User: How does a binder grip a site where nonpolar side chains lie among exposed backbone groups and glutamates? The target is 4-oxalocrotonate tautomerase: MPISVQVTKGLLTAKGERDVLPRVAEALLRVHGLADNAFMAPNVIGHLLVSPESESYVGGGFHSLAVIEVKVPTVTFPTAEVKQAFIGEVTDIIDTLKAGAHPRERTFVNVTYAVDGAWGIGGKAYTNEELGAAIQAAA

The starting design is a 72-residue minibinder: GGTLLYILYRFRARENGEEYHVFLFNFKLRKDGREYEIRIRFRFREASERLERAVRREFRRVRRRLERIAAA

Folding the sequences together gives this model.
């Protein structure tokens, strides 16, 4: 499950920049009950990207912002309620790790689905059924 | 035979200004060219190891019943 965290330089503390990916990954695994799953835990992966404010566009200007994107298989996040809980928790992580007065309204979180059969790990295209089987075998 | 995919979700949610611990069983059954989705939701004001064990026991019970249906 790829995680992309894109923040403006100075939005997070130095410790926050080190901590944000592990905290989002932990939240993603925990919501699915997969924190100790030997297949899924090493396959929650991500990047932190830090951009200058001059490259951080917000509604007609250049301002500090956070954008978090998470890609998941279509078999996950079945309800609006669980999506709200995860999006809220990721937003709370940013609010906890911020260095200054970053407003909650400048944190954007997207959860997107990969279509069935288009989940690539190590050159193998996994179907939802193959992912489920690998997760269940590693339980 | 059919196939069964299952996830036990655990998260916190607010309802009427109060926070609850929510467990959501999500089962996806594929059988005879059809797909079915079964969702079972529990909420509790407090969570404990004892409660979590009881919820996981119920999850396994429902899972085993649906596995039998898939295999039939």
């Amino acid at each position: 499950m790829p995680i992309s965290v894109q923040v403006t330089k100075g939005l997070l503390t130095a410790k926050g920049e080190r901590d944000v990916l592990p905290r989002v990954a932990e939240a993603l695994l925990r919501v699915h009950g997969l924190a100790d799953n030997a297949f899924m835990a090493p396959n929650v992966i991500g990047h932190l990207l830090v951009s200058p404010e001059s490259e951080s566009y917000v509604g007609g200007g250049f301002h500090s912002l956070a954008v978090i994107e998470v890609k998941v298989p279509t078999v996950t996040f079945p309800t609006a309620e669980v999506k709200q809980a995860f999006i809220g928790e990721v937003t709370d992580i940013i609010d906890t790790l911020k260095a200054g007065a970053h407003p909650r309204e400048r944190t954007f979180v997207n959860v997107t689905y990969a279509v069935d059969g288009a989940w690539g790990i190590g050159g193998k295209a996994y179907t939802n059924e193959e992912l489920g089987a690998a997760i269940q075998a590693a339980a | 035979g059919g196939t069964l995919l299952y996830i036990l979700y655990r998260f916190r949610a607010r309802e009427n200004g109060e926070e609850y611990h929510v467990f959501l069983f999500n089962f996806k059954l594929r059988k005879d060219g059809r797909e079915y989705e079964i969702r079972i939701r529990f909420r509790f004001r407090e969570a404990s190891e004892r409660l979590e064990r009881a919820v996981r026991r119920e999850f396994r019970r429902v899972r085993r019943r649906l596995e039998r249906i898939a295999a039939a």

Model: It must cover the nonpolar surface while giving buried polar groups partners. This binder approaches mainly with its first strand. All structures and binding changes here are computed, with no measurement to confirm them.

User: Binder Phe11 touches target Glu81, Val82 and Ala85, Lys28 meets target Val75, and Glu46 has no steady partner. Would F11Y+K28E+E46R improve our hit?

Model: No, a large predicted setback. No reliable pose emerges, so contacts cannot identify the cause.

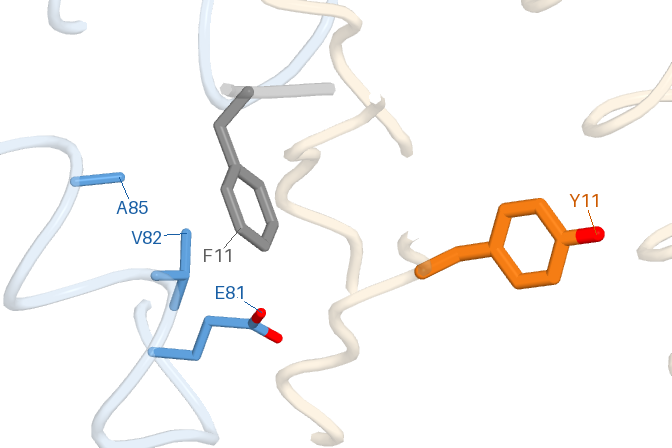
F11Y laid onto the parent's pose, old side chain gray and new orange, with target Glu81, Val82 and Ala85 blue. These views use one predicted model apiece and draw its polar contacts as dashes; only those that persist from model to model count as bonds in the text.

User: Binder Ile7 rests on target His32, Val22 grazes target Glu81, and Asn26 meets target Pro78. Is I7S+V22K+N26I a downgrade?

Model: Yes, a severe predicted downgrade, with no dependable pose. Losing nonpolar bulk at position 7 may contribute.

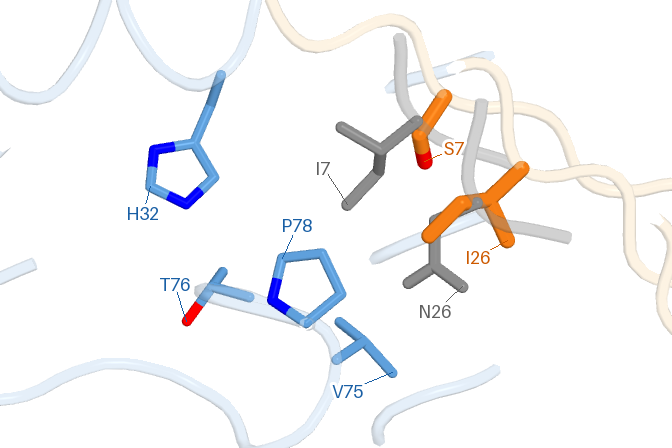
N26I and I7S with target His32, Val75, Thr76 and Pro78.

User: Binder Leu4 brushes target Gln136, while Ala13 and Glu15 adjoin target Glu81. Would L4M+A13V+E15W make the complex more or less stable?

Model: Less stable, as modelled. Met4 only skims the target, Val13 keeps the alanine's contact, and Trp15 finds no partner. Removing a like charge should help, so the loss is unexplained.

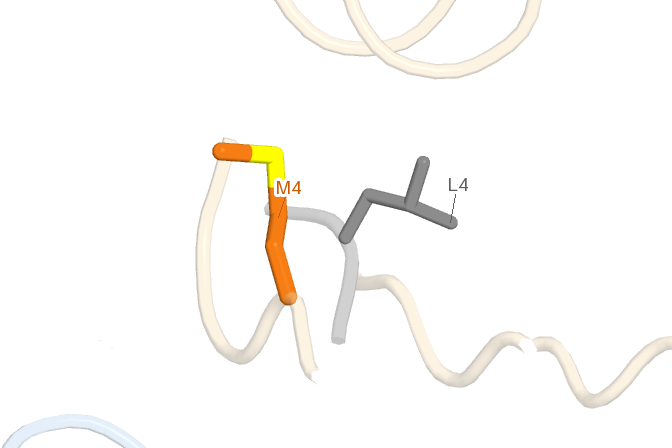
L4M, with no target residue close enough to draw.

User: Binder Tyr6 lies against target Gln136, Ile7 against target His32, and Arg41 pairs with target Glu81. Is Y6A+I7M+R41K a stronger binder?

Model: No, it is predicted weaker. Met7 adds target Leu34 and Lys41 keeps the salt bridge. Ala6 retains its backbone hydrogen bond but loses the packing, a possible cost.

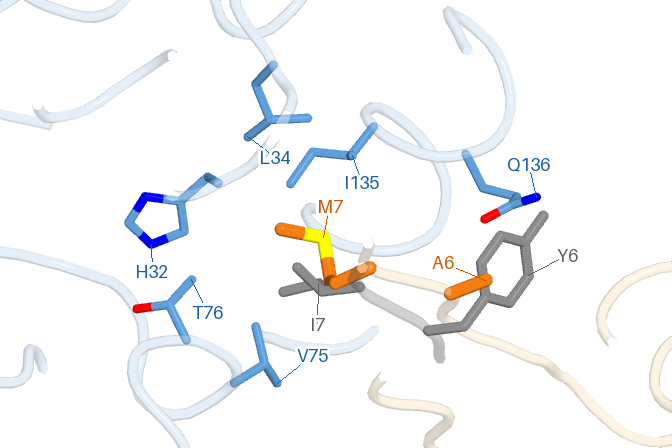
I7M and Y6A with target His32, Leu34 and Gln136.

User: Binder Arg39, on strand three, covers target Pro78 and Thr79 and hydrogen-bonds to that proline's backbone. Ala13 touches target Glu81, and His21 is unengaged. Is A13V+H21Y+R39E an upgrade?

Model: No, a predicted downgrade. Val13 and Tyr21 change no contacts, but Glu39 hardly reaches the loop and cannot donate to a backbone carbonyl, which may matter.

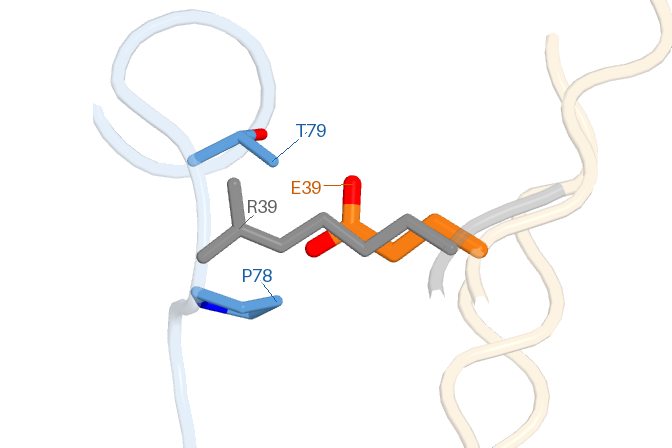
R39E with target Pro78 and Thr79.

User: Binder Leu4 grazes target Gln136, Ile7 meets target His32, and Leu24 skims target Pro78 and Thr79. With L4Y+I7K+L24K, would binding stay the same?

Model: No, it is predicted to fall sharply, leaving no trustworthy pose. Lysines may be costly to bury on this largely uncharged patch.

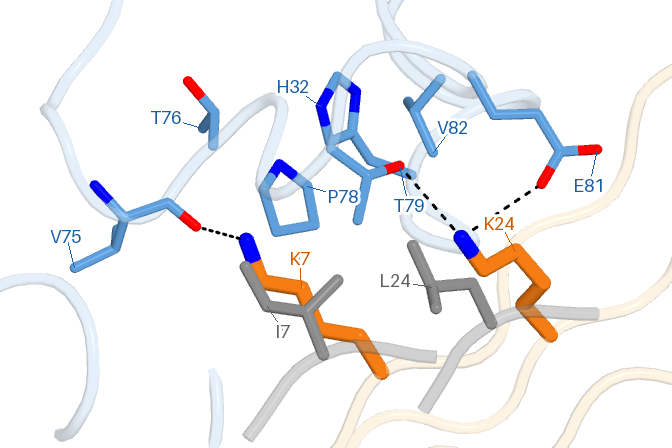
I7K and L24K with target His32, Val75, Pro78 and Thr79.

User: Binder Leu8 skims target Val31, His32 and Gly33, Arg10 shares a backbone bond with target Val31, and Glu37 grazes target Pro78. Would L8N+R10Y+E37F improve our hit?

Model: No, a predicted setback. Asn8 and Tyr10 keep the old contacts, while Phe37 disengages. Binder Tyr9 gains a bond to target His32 and touches target Thr76, but binder Thr3 and Lys28 lose packing and Arg39 its hydrogen bond, possibly the greater cost.

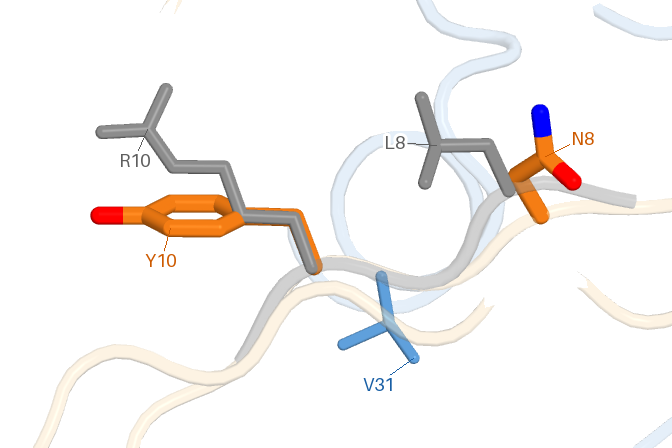
R10Y and L8N with target Val31.

User: Binder Ile7 touches target His32, Phe11 lies on the target's Glu81 helix, and His21 has no lasting contact. Should I7F+F11Y+H21Y count as a downgrade?

Model: No, a predicted upgrade, and this mutant becomes the parent. Phe7 adds target Val75 and Thr76, Tyr11 hydrogen-bonds to target Glu81, and Tyr21 stays unengaged. Binder Leu8 also gains a backbone bond with target Gly33. Adding hydrogen bonds while preserving ring packing probably helps.

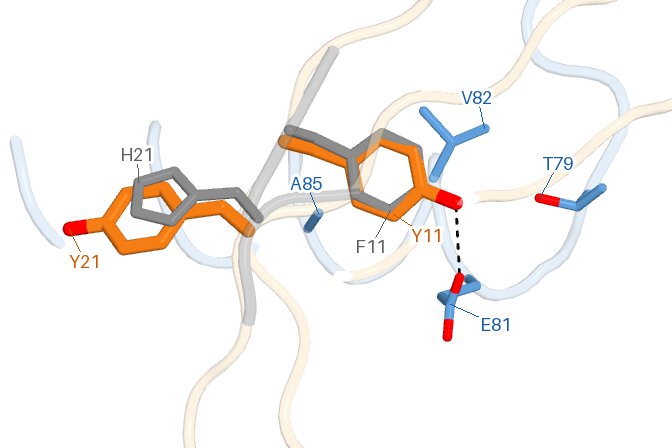
F11Y and H21Y with target Glu81, Val82 and Ala85.

User: Binder Tyr9 nestles among target Val31, His32, Pro78 and Val82, bonding to the target's Phe77 backbone. Tyr6 meets target Gln136, and Glu37 brushes target Pro78. Would Y6F+Y9S+E37N raise or lower the complex's stability?

Model: Predicted stability is much lower. Ser9 bonds to the target's Val31 backbone, but binder Arg10 loses its bond there, and Phe6 lacks Tyr6's backbone bond. Serine probably leaves the ring's niche empty.

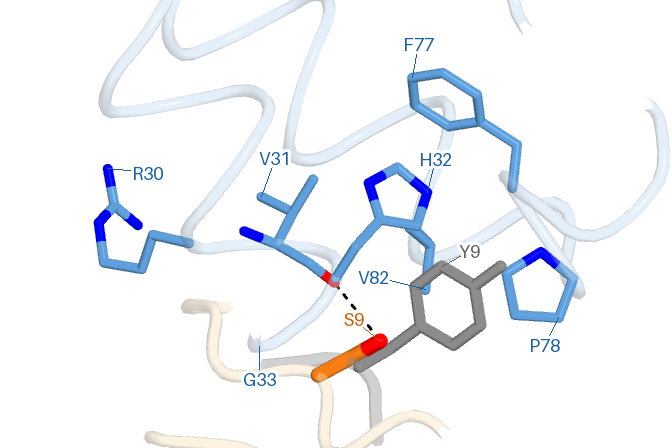
Y9S with target Val31, His32, Phe77, Pro78 and Val82.

User: Binder Leu5 touches target Asn128 and Gly132, Leu8 bonds to target Gly33, and Val22 grazes target Glu81. Does L5F+L8E+V22K bind more strongly?

Model: No, it is predicted far weaker. Phe5 adds target Glu129, and Lys22 pairs with target Glu81, but binder Arg41 loses that bridge. Lost backbone bonds at binder positions 6 and 8 may outweigh the gains.

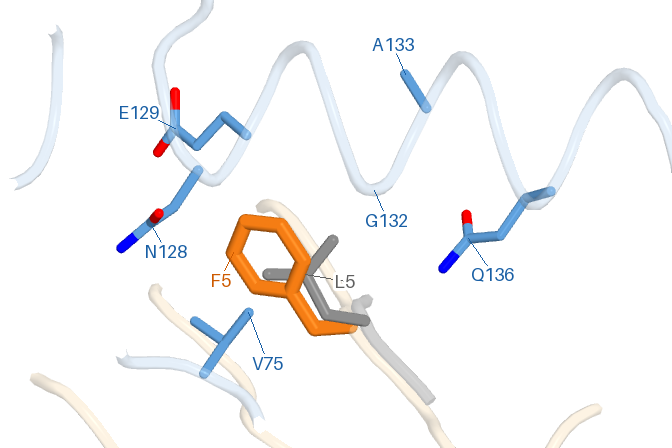
L5F with target Asn128, Glu129 and Gly132.

User: Binder Thr3 meets target Glu129, Tyr9 fills its niche, and Lys28 touches target Val75. Is T3S+Y9T+K28N an upgrade?

Model: No, a steep predicted downgrade, without a credible pose. Threonine, like serine, is probably too small to replace Tyr9, though neither is tested alone.

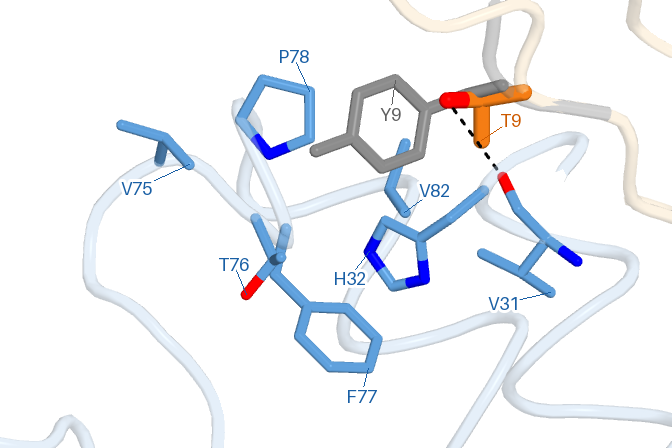
Y9T with target His32, Phe77, Pro78 and Val82.

User: Binder Tyr6 holds target Gln136, Tyr11 bonds to target Glu81, and Arg12 brushes target Ala85. Would Y6M+Y11W+R12K leave binding unchanged?

Model: No, computed binding drops greatly. Met6 and Trp11 still pack but lose their predecessors' hydrogen bonds, and Lys12 disengages. A larger ring seems not to compensate.

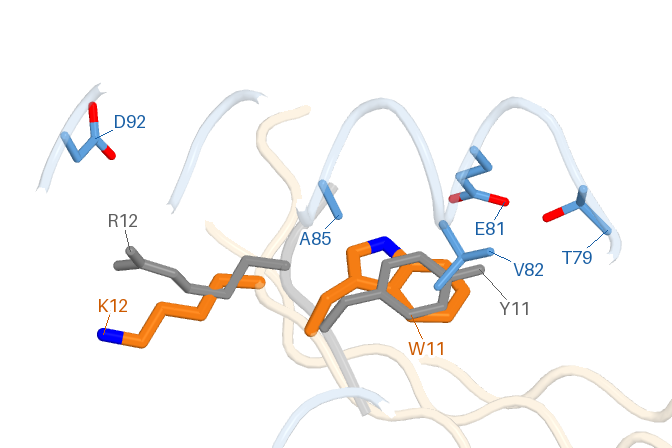
Y11W and R12K with target Glu81, Val82 and Ala85.

User: Binder Thr3, Tyr11 and Asn26 contact target Glu129, Glu81 and Pro78, respectively. Would swapping the parent for T3R+Y11F+N26V help?

Model: No, a major predicted setback. Arg3 gains a salt bridge with target Glu129, but Phe11 lacks the bonding hydroxyl, Val26 loosens its contact, and binder Leu8 loses its backbone bond. Those losses probably outweigh the new charge pair.

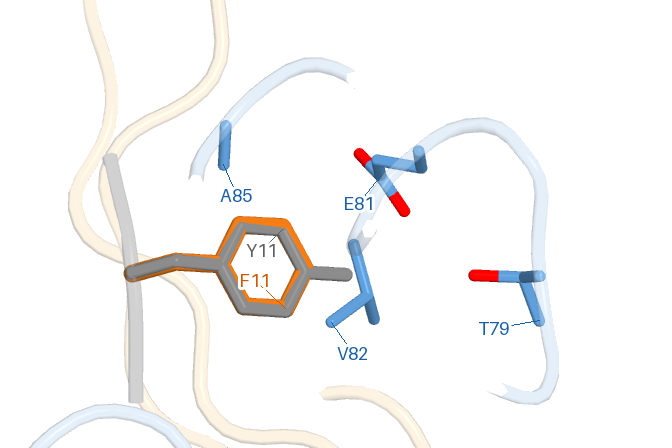
Y11F with target Glu81, Val82 and Ala85.

User: Binder Leu5 meets target Asn128 and Gly132, Phe7 covers target His32, Val75 and Thr76, and Glu37 skims target Pro78. Is L5F+F7Y+E37N a downgrade?

Model: Yes, a large one in the prediction. Phe5 adds target Glu129, but Tyr7 keeps only target Val75, and binder Arg39 loses its hydrogen bond. A hydroxyl may fit poorly at position 7, although Phe5 could also be responsible.

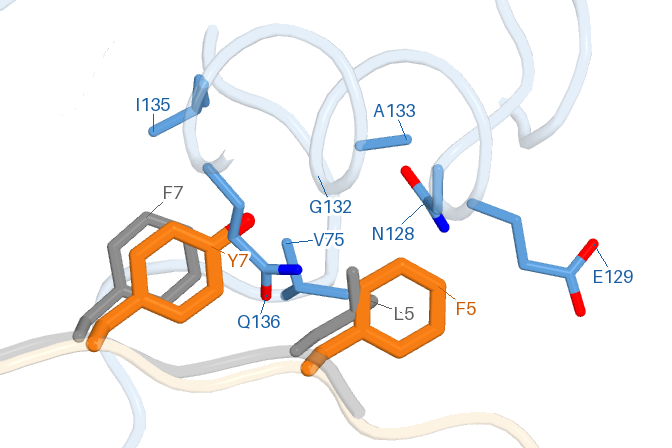
L5F and F7Y with target Val75, Asn128, Glu129 and Gly132.

User: Binder Leu5 sits on the target's Asn128 helix, while binder Arg30 and Arg41 pair with target Glu129 and Glu81, respectively. Would L5S+R30K+R41K make the complex more or less stable?

Model: Less stable in the model. Lys41 keeps its bridge, Lys30 does not, and Ser5 merely grazes target Gln136. A looser hold on that helix is a plausible cause.

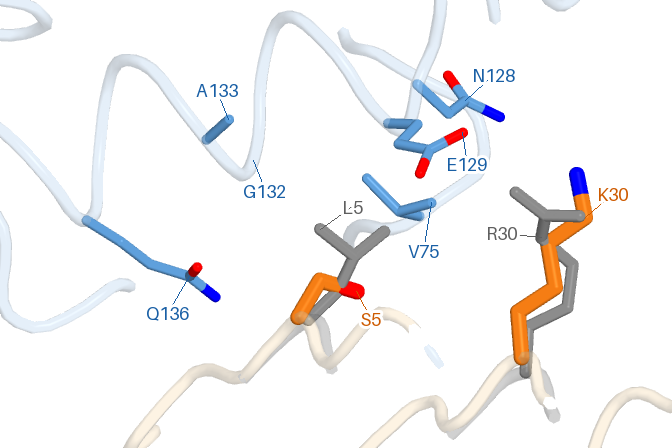
L5S and R30K with target Asn128, Glu129 and Gln136.

User: Binder Phe7 spans target His32, Val75 and Thr76, Arg39 holds target Pro78 and Thr79, and Glu19 has no steady partner. Is F7I+E19R+R39K a stronger binder?

Model: No, it is expected to bind about as well, so the parent stays. Ile7 keeps only target His32, Arg19 is unengaged, and Lys39 scarcely reaches the loop. The lost contacts appear dispensable in this combination.

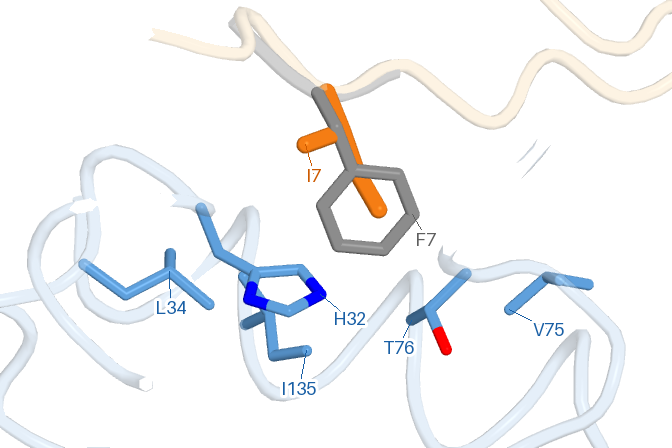
F7I with target His32, Val75 and Thr76.

User: Binder Phe7 covers that same patch, Tyr11 bonds to target Glu81, and Arg30 pairs with target Glu129. Is F7W+Y11M+R30K an upgrade?

Model: No, a large predicted downgrade. Trp7 and Met11 preserve the packing partners, so the binder's missing Tyr11 hydrogen bond, Arg30 bridge and Leu8 backbone bond are likelier causes.

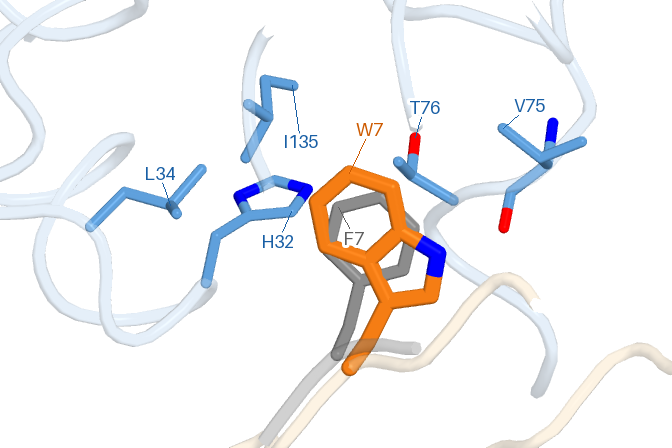
F7W with target His32, Val75 and Thr76.

User: Binder Leu5 touches target Asn128 and Gly132, Arg10 shares a backbone bond with target Val31, and Arg39 holds target Pro78 and Thr79. With L5I+R10P+R39K, would binding stay the same?

Model: No, it is predicted to increase, and this mutant becomes the parent. Ile5 adds target Val75 and Glu129, and binder Phe7 reaches target Ile135. Pro10 and Lys39 lose their predecessors' hydrogen bonds. Isoleucine suits strands and may pack better here, while proline may stiffen the backbone, but neither effect is isolated.

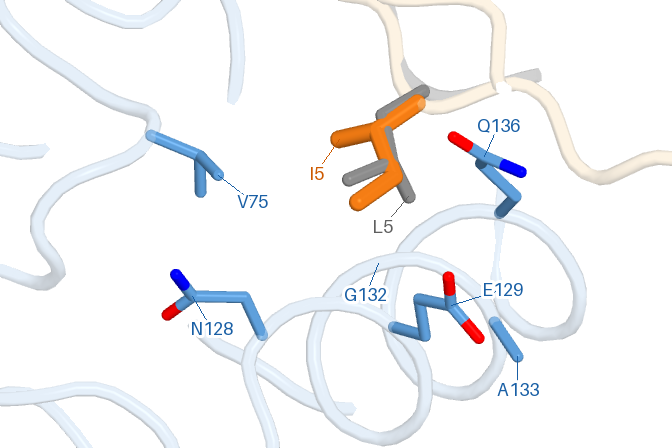
L5I with target Val75, Asn128, Glu129 and Gly132.

User: Binder Tyr6 and Leu8 make backbone bonds to target Gln136 and Gly33, and Phe7 touches target Val75, Thr76 and Ile135. Would Y6P+F7M+L8A improve on the parent?

Model: No, a severe predicted setback. Both bonds disappear, and Met7 packs only against target His32. Proline, which lacks a backbone NH, may distort this stretch of strand.

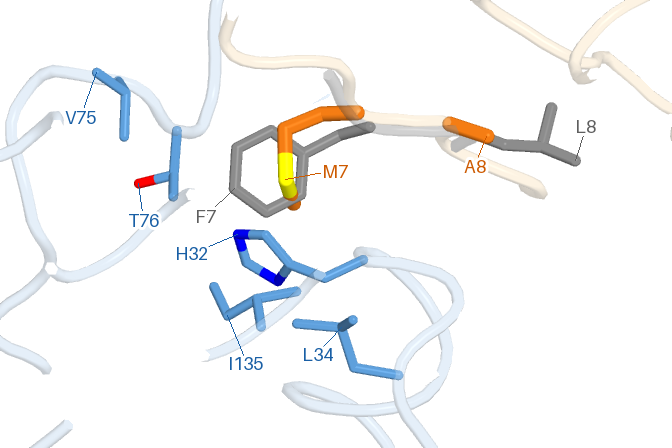
F7M and L8A with target His32, Val75, Thr76 and Ile135.

User: Which design comes out best?

Model: The predictions favor the one carrying I7F+F11Y+H21Y and L5I+R10P+R39K, which has a confidently modelled interface: GGTLIYFLYPYRARENGEEYYVFLFNFKLRKDGREYEIKIRFRFREASERLERAVRREFRRVRRRLERIAAA

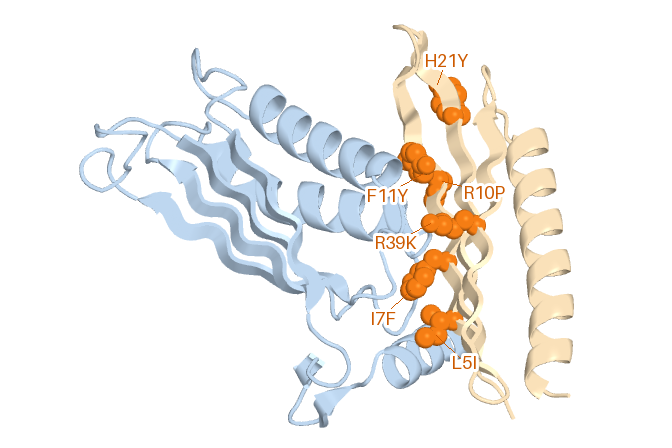
The final complex, target pale blue and binder pale orange, with side chains that differ from the start as orange spheres.

User: What does this target want from a binder?

Model: The predictions favor a strand whose alternating side chains carry the interface. That means branched, nonpolar Ile5 against target Val75 and Gly132, phenylalanine or isoleucine at position 7, Tyr9 filling the niche by target Pro78, and Tyr11 bonding to target Glu81. Backbone bonds at binder positions 4, 6 and 8 support it, while binder Arg30 and Arg41 pair with target Glu129 and Glu81.

Because the edits come in groups, the warnings are inferences. The predictions disfavor serine or phenylalanine at binder position 5, polar side chains at 7, small ones at 9, replacing Tyr11, and an acid at 39, where lysine is tolerated. Proline appears acceptable at 10 but risky at 6. The predictions also favor keeping existing packing and hydrogen bonds over trading them for a new salt bridge.